The target is a cytosolic protein from Bifidobacterium, or possibly one domain of it. Its site is a largely hydrophobic helical face, bordered by loops that offer exposed backbone and a few charged side chains.

Target sequence: MEASLVDGCAFGAVQANAAKIVGAEVRGCRIDYLNCRDAVCRDLVFRDCTIGEFDGNDARLSRVAFIDTDVAVLSLRHAVCADVDLRGARLHEIRGGDSLKGTTMTIEQIADLAAVFARSLGIRTD

The binder is a 94-residue helical minibinder that meets this face with its first two helices.

Starting sequence: SNKMLLDLAAAFFGFMEFVAEIPGPDMEQLKRMVELMGELVKAAIKGDKEKMKEVLEEFKKEAEDFIEKHPEYKEELEKLLKEIEEEVEKIINS

All structures and binding effects here come from computer modelling, not from measurement. Each design is made from, and compared with, the best one so far, called the working design.

The first design combines p.Ala9Gly and p.Phe13Leu in helix 1, and by the model it is far less likely to bind. In the starting complex, binder Phe13 lies against target Gly97, Leu100, Leu113 and Phe117, while Ala9 just grazes target Leu113. The edited binder cannot be placed reliably. Leucine may fill the hydrophobic patch less well, and glycine may loosen the helix, but the two effects cannot be separated. The starting sequence remains the working design.

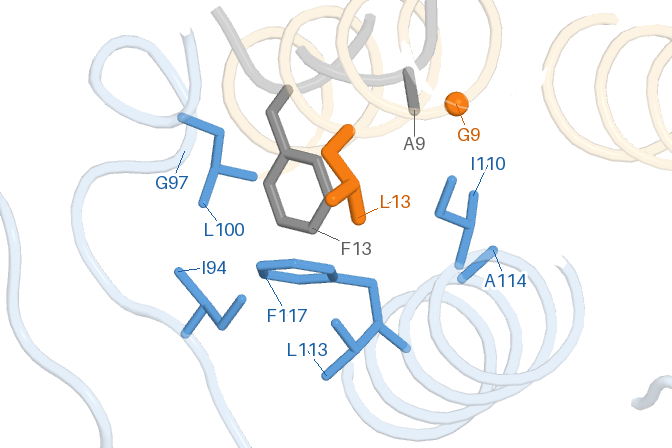
The p.Ala9Gly and p.Phe13Leu edits, with old side chains in gray, new ones in orange, and target residues including Leu100, Leu113 and Phe117 in blue. Here and below, any dashes link polar atoms that lie close in one sampled model; the discussion ignores those that don't recur across predictions.

In helix 2, p.Met27Arg makes the modelled interaction much weaker. Binder Met27 rests on target Ile123, whereas the arginine variant has no dependable predicted arrangement. A charged group is probably a poor substitute for methionine beside this nonpolar side chain. The edit is dropped.

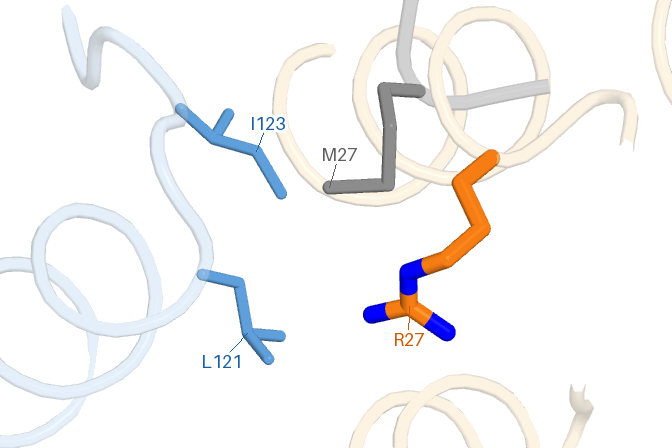
The p.Met27Arg edit beside target Leu121 and Ile123.

Pairing p.Met16Leu in helix 1 with p.Ile91Val in helix 4 makes the modelled interaction stronger. Binder residue 16 leans on target Phe117 both before and after, and residue 91 has no lasting contact with the target in either form. Elsewhere, binder Met27 loses its contact with target Ile123. Leucine may present a less flexible surface to the aromatic ring, but the contacts do not explain the gain, and neither edit can be credited alone. Both enter the working design.

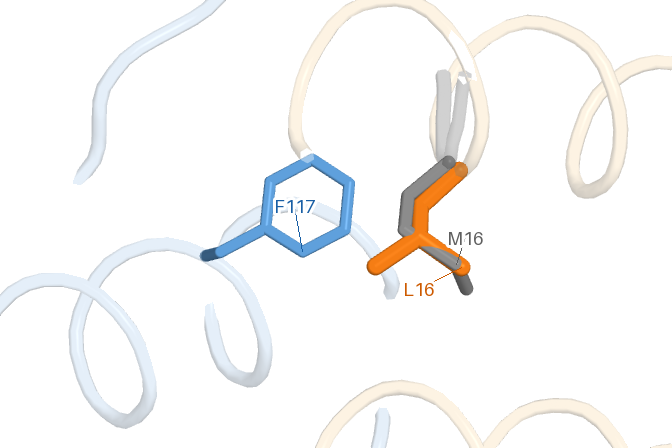
The p.Met16Leu edit beside target Phe117.

With p.Leu6Ile in helix 1, the binder is more likely to bind, by the model. In the working design, Leu6 touches target Leu100 and Met105; isoleucine keeps both and also reaches Thr104 and Ile110. Binder Asp7 now meets target Lys101, and binder Met27 returns to target Ile123. The two side chains are the same size, so the benefit probably comes from shape, with the earlier branch of isoleucine fitting between the target's loop and helix. The edit is carried forward.

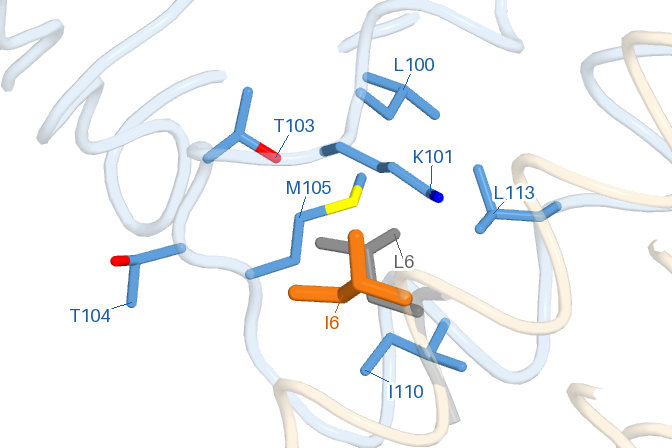
The p.Leu6Ile edit among target Leu100, Thr104, Met105 and Ile110.

The charge reversal p.Glu17Lys, also in helix 1, greatly weakens the modelled interaction. Binder Glu17 hydrogen-bonds to the backbone of target Gly96 and Gly97 and lies against Gly96 and Phe117, despite the like charge of target Asp98 nearby. Lysine gives up those contacts and sits near the positive target Arg77. A new contact between binder Phe13 and target Asp98 does not compensate. The glycine pair appears to need a hydrogen-bond acceptor, which the lysine side chain cannot supply, so Glu17 stays.

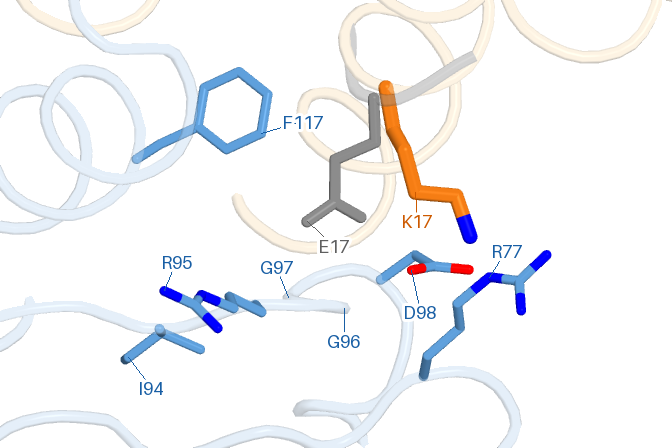
The p.Glu17Lys edit with target Arg77, Gly96, Gly97, Asp98 and Phe117.

The next design carries p.Ile6Arg and is far less likely to bind, by the model. Arginine keeps the contact with target Leu100, adds Lys101 and hydrogen-bonds to the backbone of Thr103, but it leaves Thr104, Met105 and Ile110. Binder Phe13 also loses touch with target Leu100. The new polar bond seems a poor trade for hydrophobic packing, and the working design keeps Ile6.

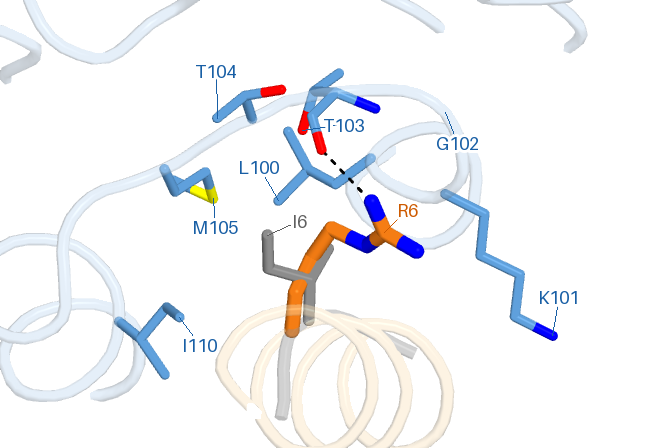
The p.Ile6Arg edit with target Leu100, Lys101, Thr103, Met105 and Ile110.

One position along, p.Asp7Glu leaves the modelled interaction much weaker. Binder Asp7 lies against target Lys101, and with glutamate the model finds no trustworthy placement for the binder. The charge is unchanged and the side chain is only one methylene longer, so the known contact does not explain a loss this large. Asp7 is retained.

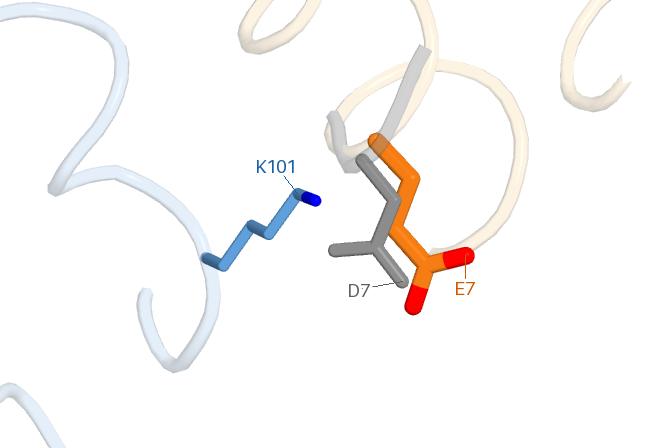
The p.Asp7Glu edit beside target Lys101.

Together, p.Ala20Val in helix 1 and p.Gly38Ala in helix 2 make the binder less likely to bind, by the model. Binder Ala20 only brushes target Leu121, and valine makes fuller contact with it. Binder residue 38 skims target Ala114 as either glycine or alanine. These contacts do not account for the decline. Valine's lower helix propensity or crowding from the added bulk could contribute, but neither edit is tested alone. Both are set aside.

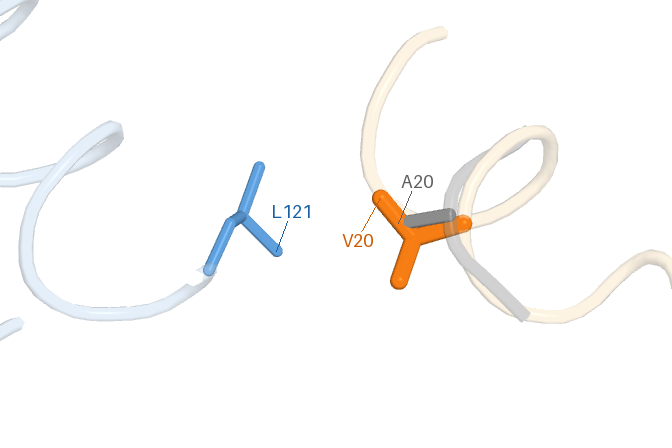
The p.Ala20Val edit beside target Leu121.

Near the start of helix 1, p.Asn2Phe sharply weakens the modelled interaction. Binder Asn2 hydrogen-bonds to the backbone of target Met105 and touches Ile107 and Ile110. With phenylalanine, the binder's position becomes uncertain. The ring cannot make that bond and may be too bulky for this spot, even with hydrophobic neighbours. The working design is unchanged.

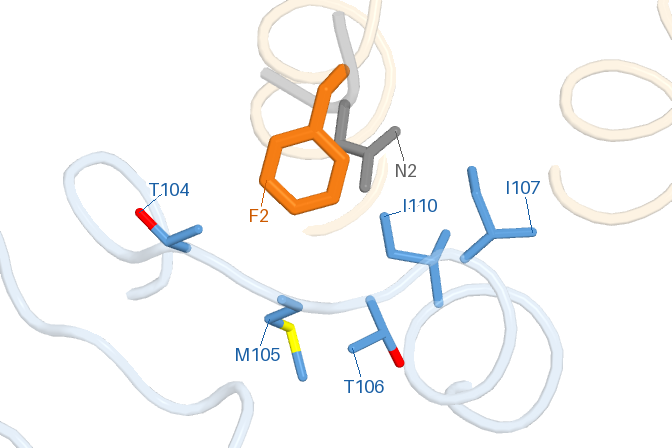
The p.Asn2Phe edit, overlaid on the earlier design's pose, near target Met105, Ile107 and Ile110.

A design with p.Phe13Met in helix 1 is more likely to bind, by the model. Binder Phe13 touches target Gly97, Leu100, Leu113 and Phe117, while methionine keeps only Gly97 and Phe117. Binder Val34 also loses its contact with target Ala114. Added contact therefore cannot explain the gain; one possibility is that a flexible hydrophobic chain settles here with less strain than a rigid ring. Met13 joins the working design.

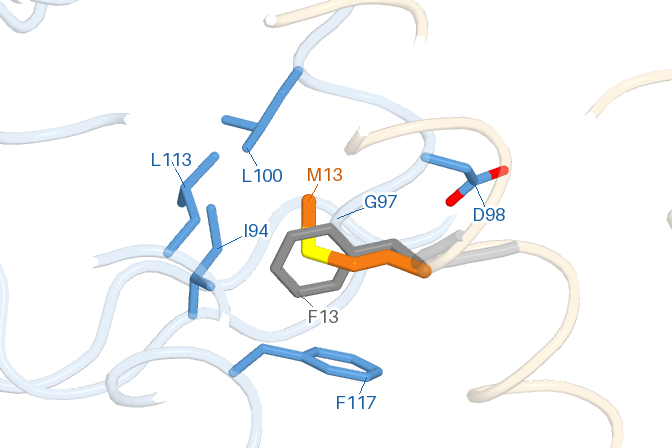
The p.Phe13Met edit among target Gly97, Leu100, Leu113 and Phe117.

With p.Asn2Thr, the modelled interaction is about the same. Threonine stays against target Ile107 and Ile110 but lacks asparagine's hydrogen bond to the Met105 backbone. That bond thus looks dispensable, which suggests that bulk is the greater problem for phenylalanine at this position. With no clear gain, the working design keeps Asn2.

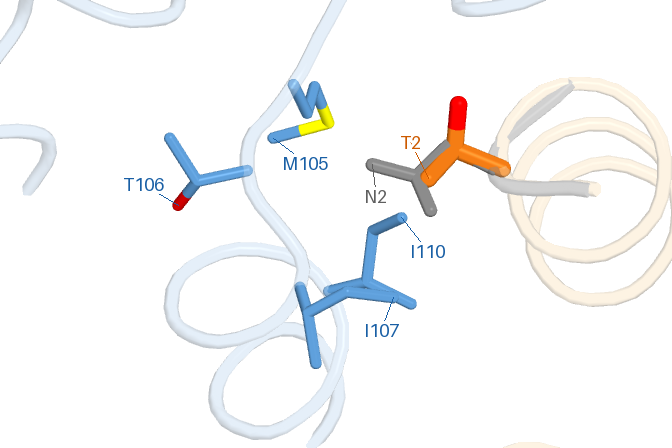
The p.Asn2Thr edit near target Met105, Ile107 and Ile110.

The edit p.Ile6Ala makes the modelled interaction weaker. Where isoleucine spans target Leu100, Thr104, Met105 and Ile110, alanine hardly reaches Ile110. It probably leaves this hydrophobic space underfilled, though the predicted cost is smaller than that of arginine. The edit is not kept.

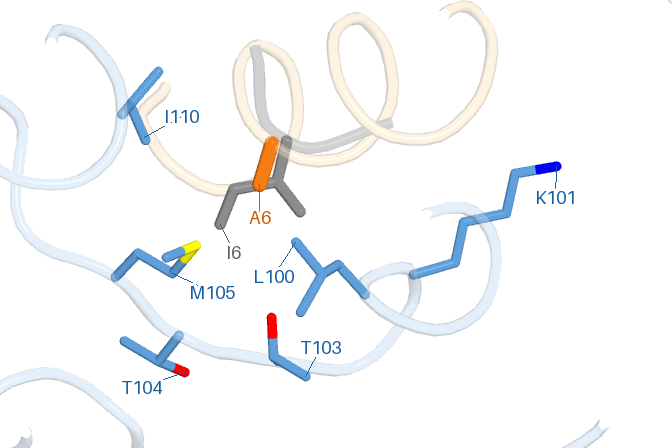
The p.Ile6Ala edit with target Leu100, Thr104, Met105 and Ile110.

Combining p.Met13Glu in helix 1 with p.Val34Asp in helix 2 gives a design far less likely to bind, by the model. Beforehand, binder Met13 touches target Gly97 and Phe117, and binder Val34 touches target Phe117 and Ala118. Afterwards, no reliable complex emerges. Burying carboxylates around an aromatic ring is likely to be costly, and aspartate is also a poor helix former, but the share of each edit is unknown. Neither is carried forward.

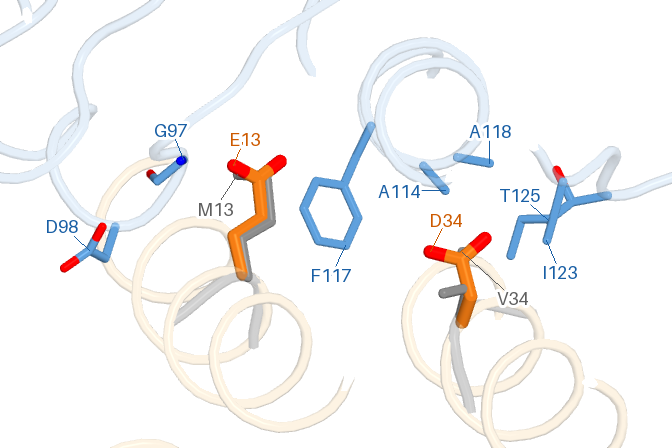
The p.Met13Glu and p.Val34Asp edits, overlaid on the earlier design's pose, near target Gly97, Phe117 and Ala118.

In helix 2, p.Val34Ile leaves the binder about as likely to bind, by the model. Isoleucine keeps valine's contacts with target Phe117 and Ala118 and adds Ala114. Binder Ala20 and Lys31 pick up target Leu121 and Thr125, respectively, while binder Leu30 loses Leu121. The extra methyl group seems to be accommodated by a shift in packing, with no net benefit. Val34 stays.

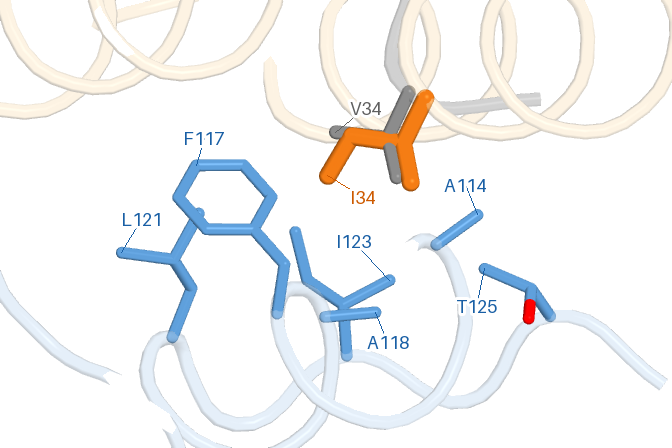
The p.Val34Ile edit with target Ala114, Phe117 and Ala118.

With p.Ile6Tyr, the modelled interaction gets much weaker. Tyrosine still touches target Thr104, Met105 and Ile110, but exchanges Leu100 for Thr103. The changes spread along the interface: binder Asn2 loses its hydrogen bond to target Met105, and binder Val34 and Met37 come away from target Phe117 and Ala114, respectively. The large ring may wedge the binder out of its close fit. The working design retains isoleucine.

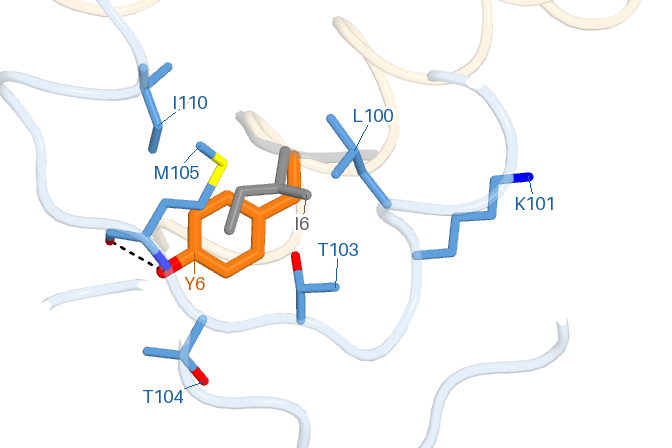
The p.Ile6Tyr edit with target Leu100, Thr103, Thr104, Met105 and Ile110.

At the neighbouring position in helix 1, p.Leu5Trp makes the binder far less likely to bind, by the model. Binder Leu5 sits against target Ile110, and the tryptophan variant cannot be positioned with any certainty. The indole is probably too large for the space beside the target helix, and the edit is discarded.

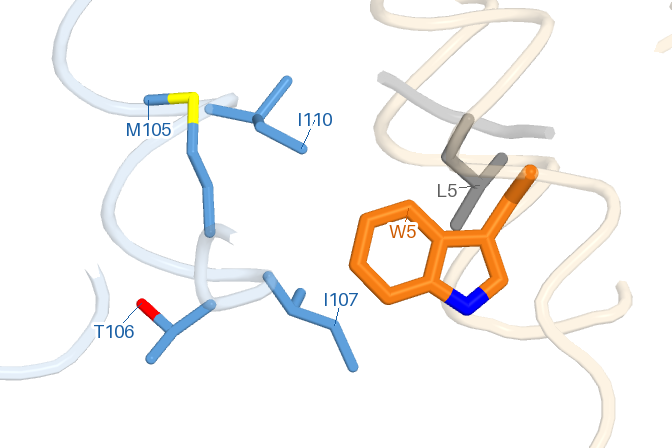
The p.Leu5Trp edit near target Met105, Thr106, Ile107 and Ile110.

The best design overall carries p.Leu6Ile, p.Phe13Met, p.Met16Leu and p.Ile91Val. By the model, it is far more likely to bind than the starting sequence, and its interface is predicted with confidence.

Final sequence: SNKMLIDLAAAFMGFLEFVAEIPGPDMEQLKRMVELMGELVKAAIKGDKEKMKEVLEEFKKEAEDFIEKHPEYKEELEKLLKEIEEEVEKVINS

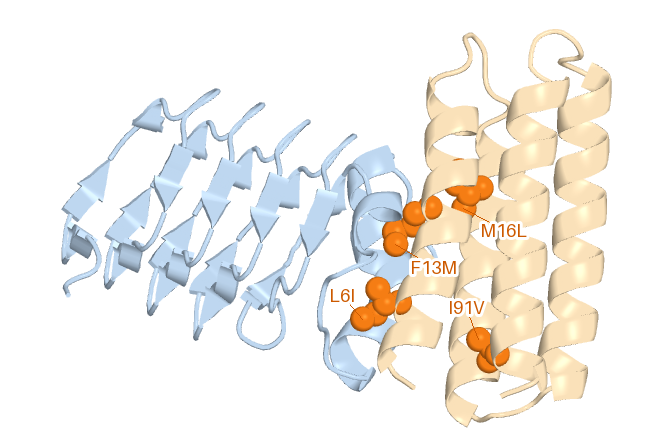
The whole final complex, with the target in pale blue, the binder in pale orange and the side chains that differ from the start as orange spheres.

Against this target, the predictions favor medium-sized hydrophobic side chains along binder helix 1. Position 6 is the best explored: isoleucine suits the space around target Leu100, Met105 and Ile110 better than leucine, while alanine does worse and arginine and tyrosine far worse. Around target Phe117, methionine is preferred to phenylalanine at binder position 13, and Leu16 is supported only together with Val91. Helix 2 covers the rest of the hydrophobic face with Leu30, Val34, Met37, Val41 and Ile45. Of these, only position 34 is varied, and it takes valine or isoleucine about equally well.

Among the binder's polar residues, the predictions favor keeping Glu17 as an acceptor for the backbone of target Gly96 and Gly97, and aspartate over glutamate at position 7, for reasons that remain unclear. Position 2 accepts asparagine or threonine. Binder Glu21 forms a modelled salt bridge with target Arg77, though its value is untested. The predictions argue against large aromatic rings at binder positions 2, 5 and 6, and against positive charge at 6, 17 and 27. They also disfavor, as pairs, acids at 13 and 34, Gly9 with Leu13, and Val20 with Ala38.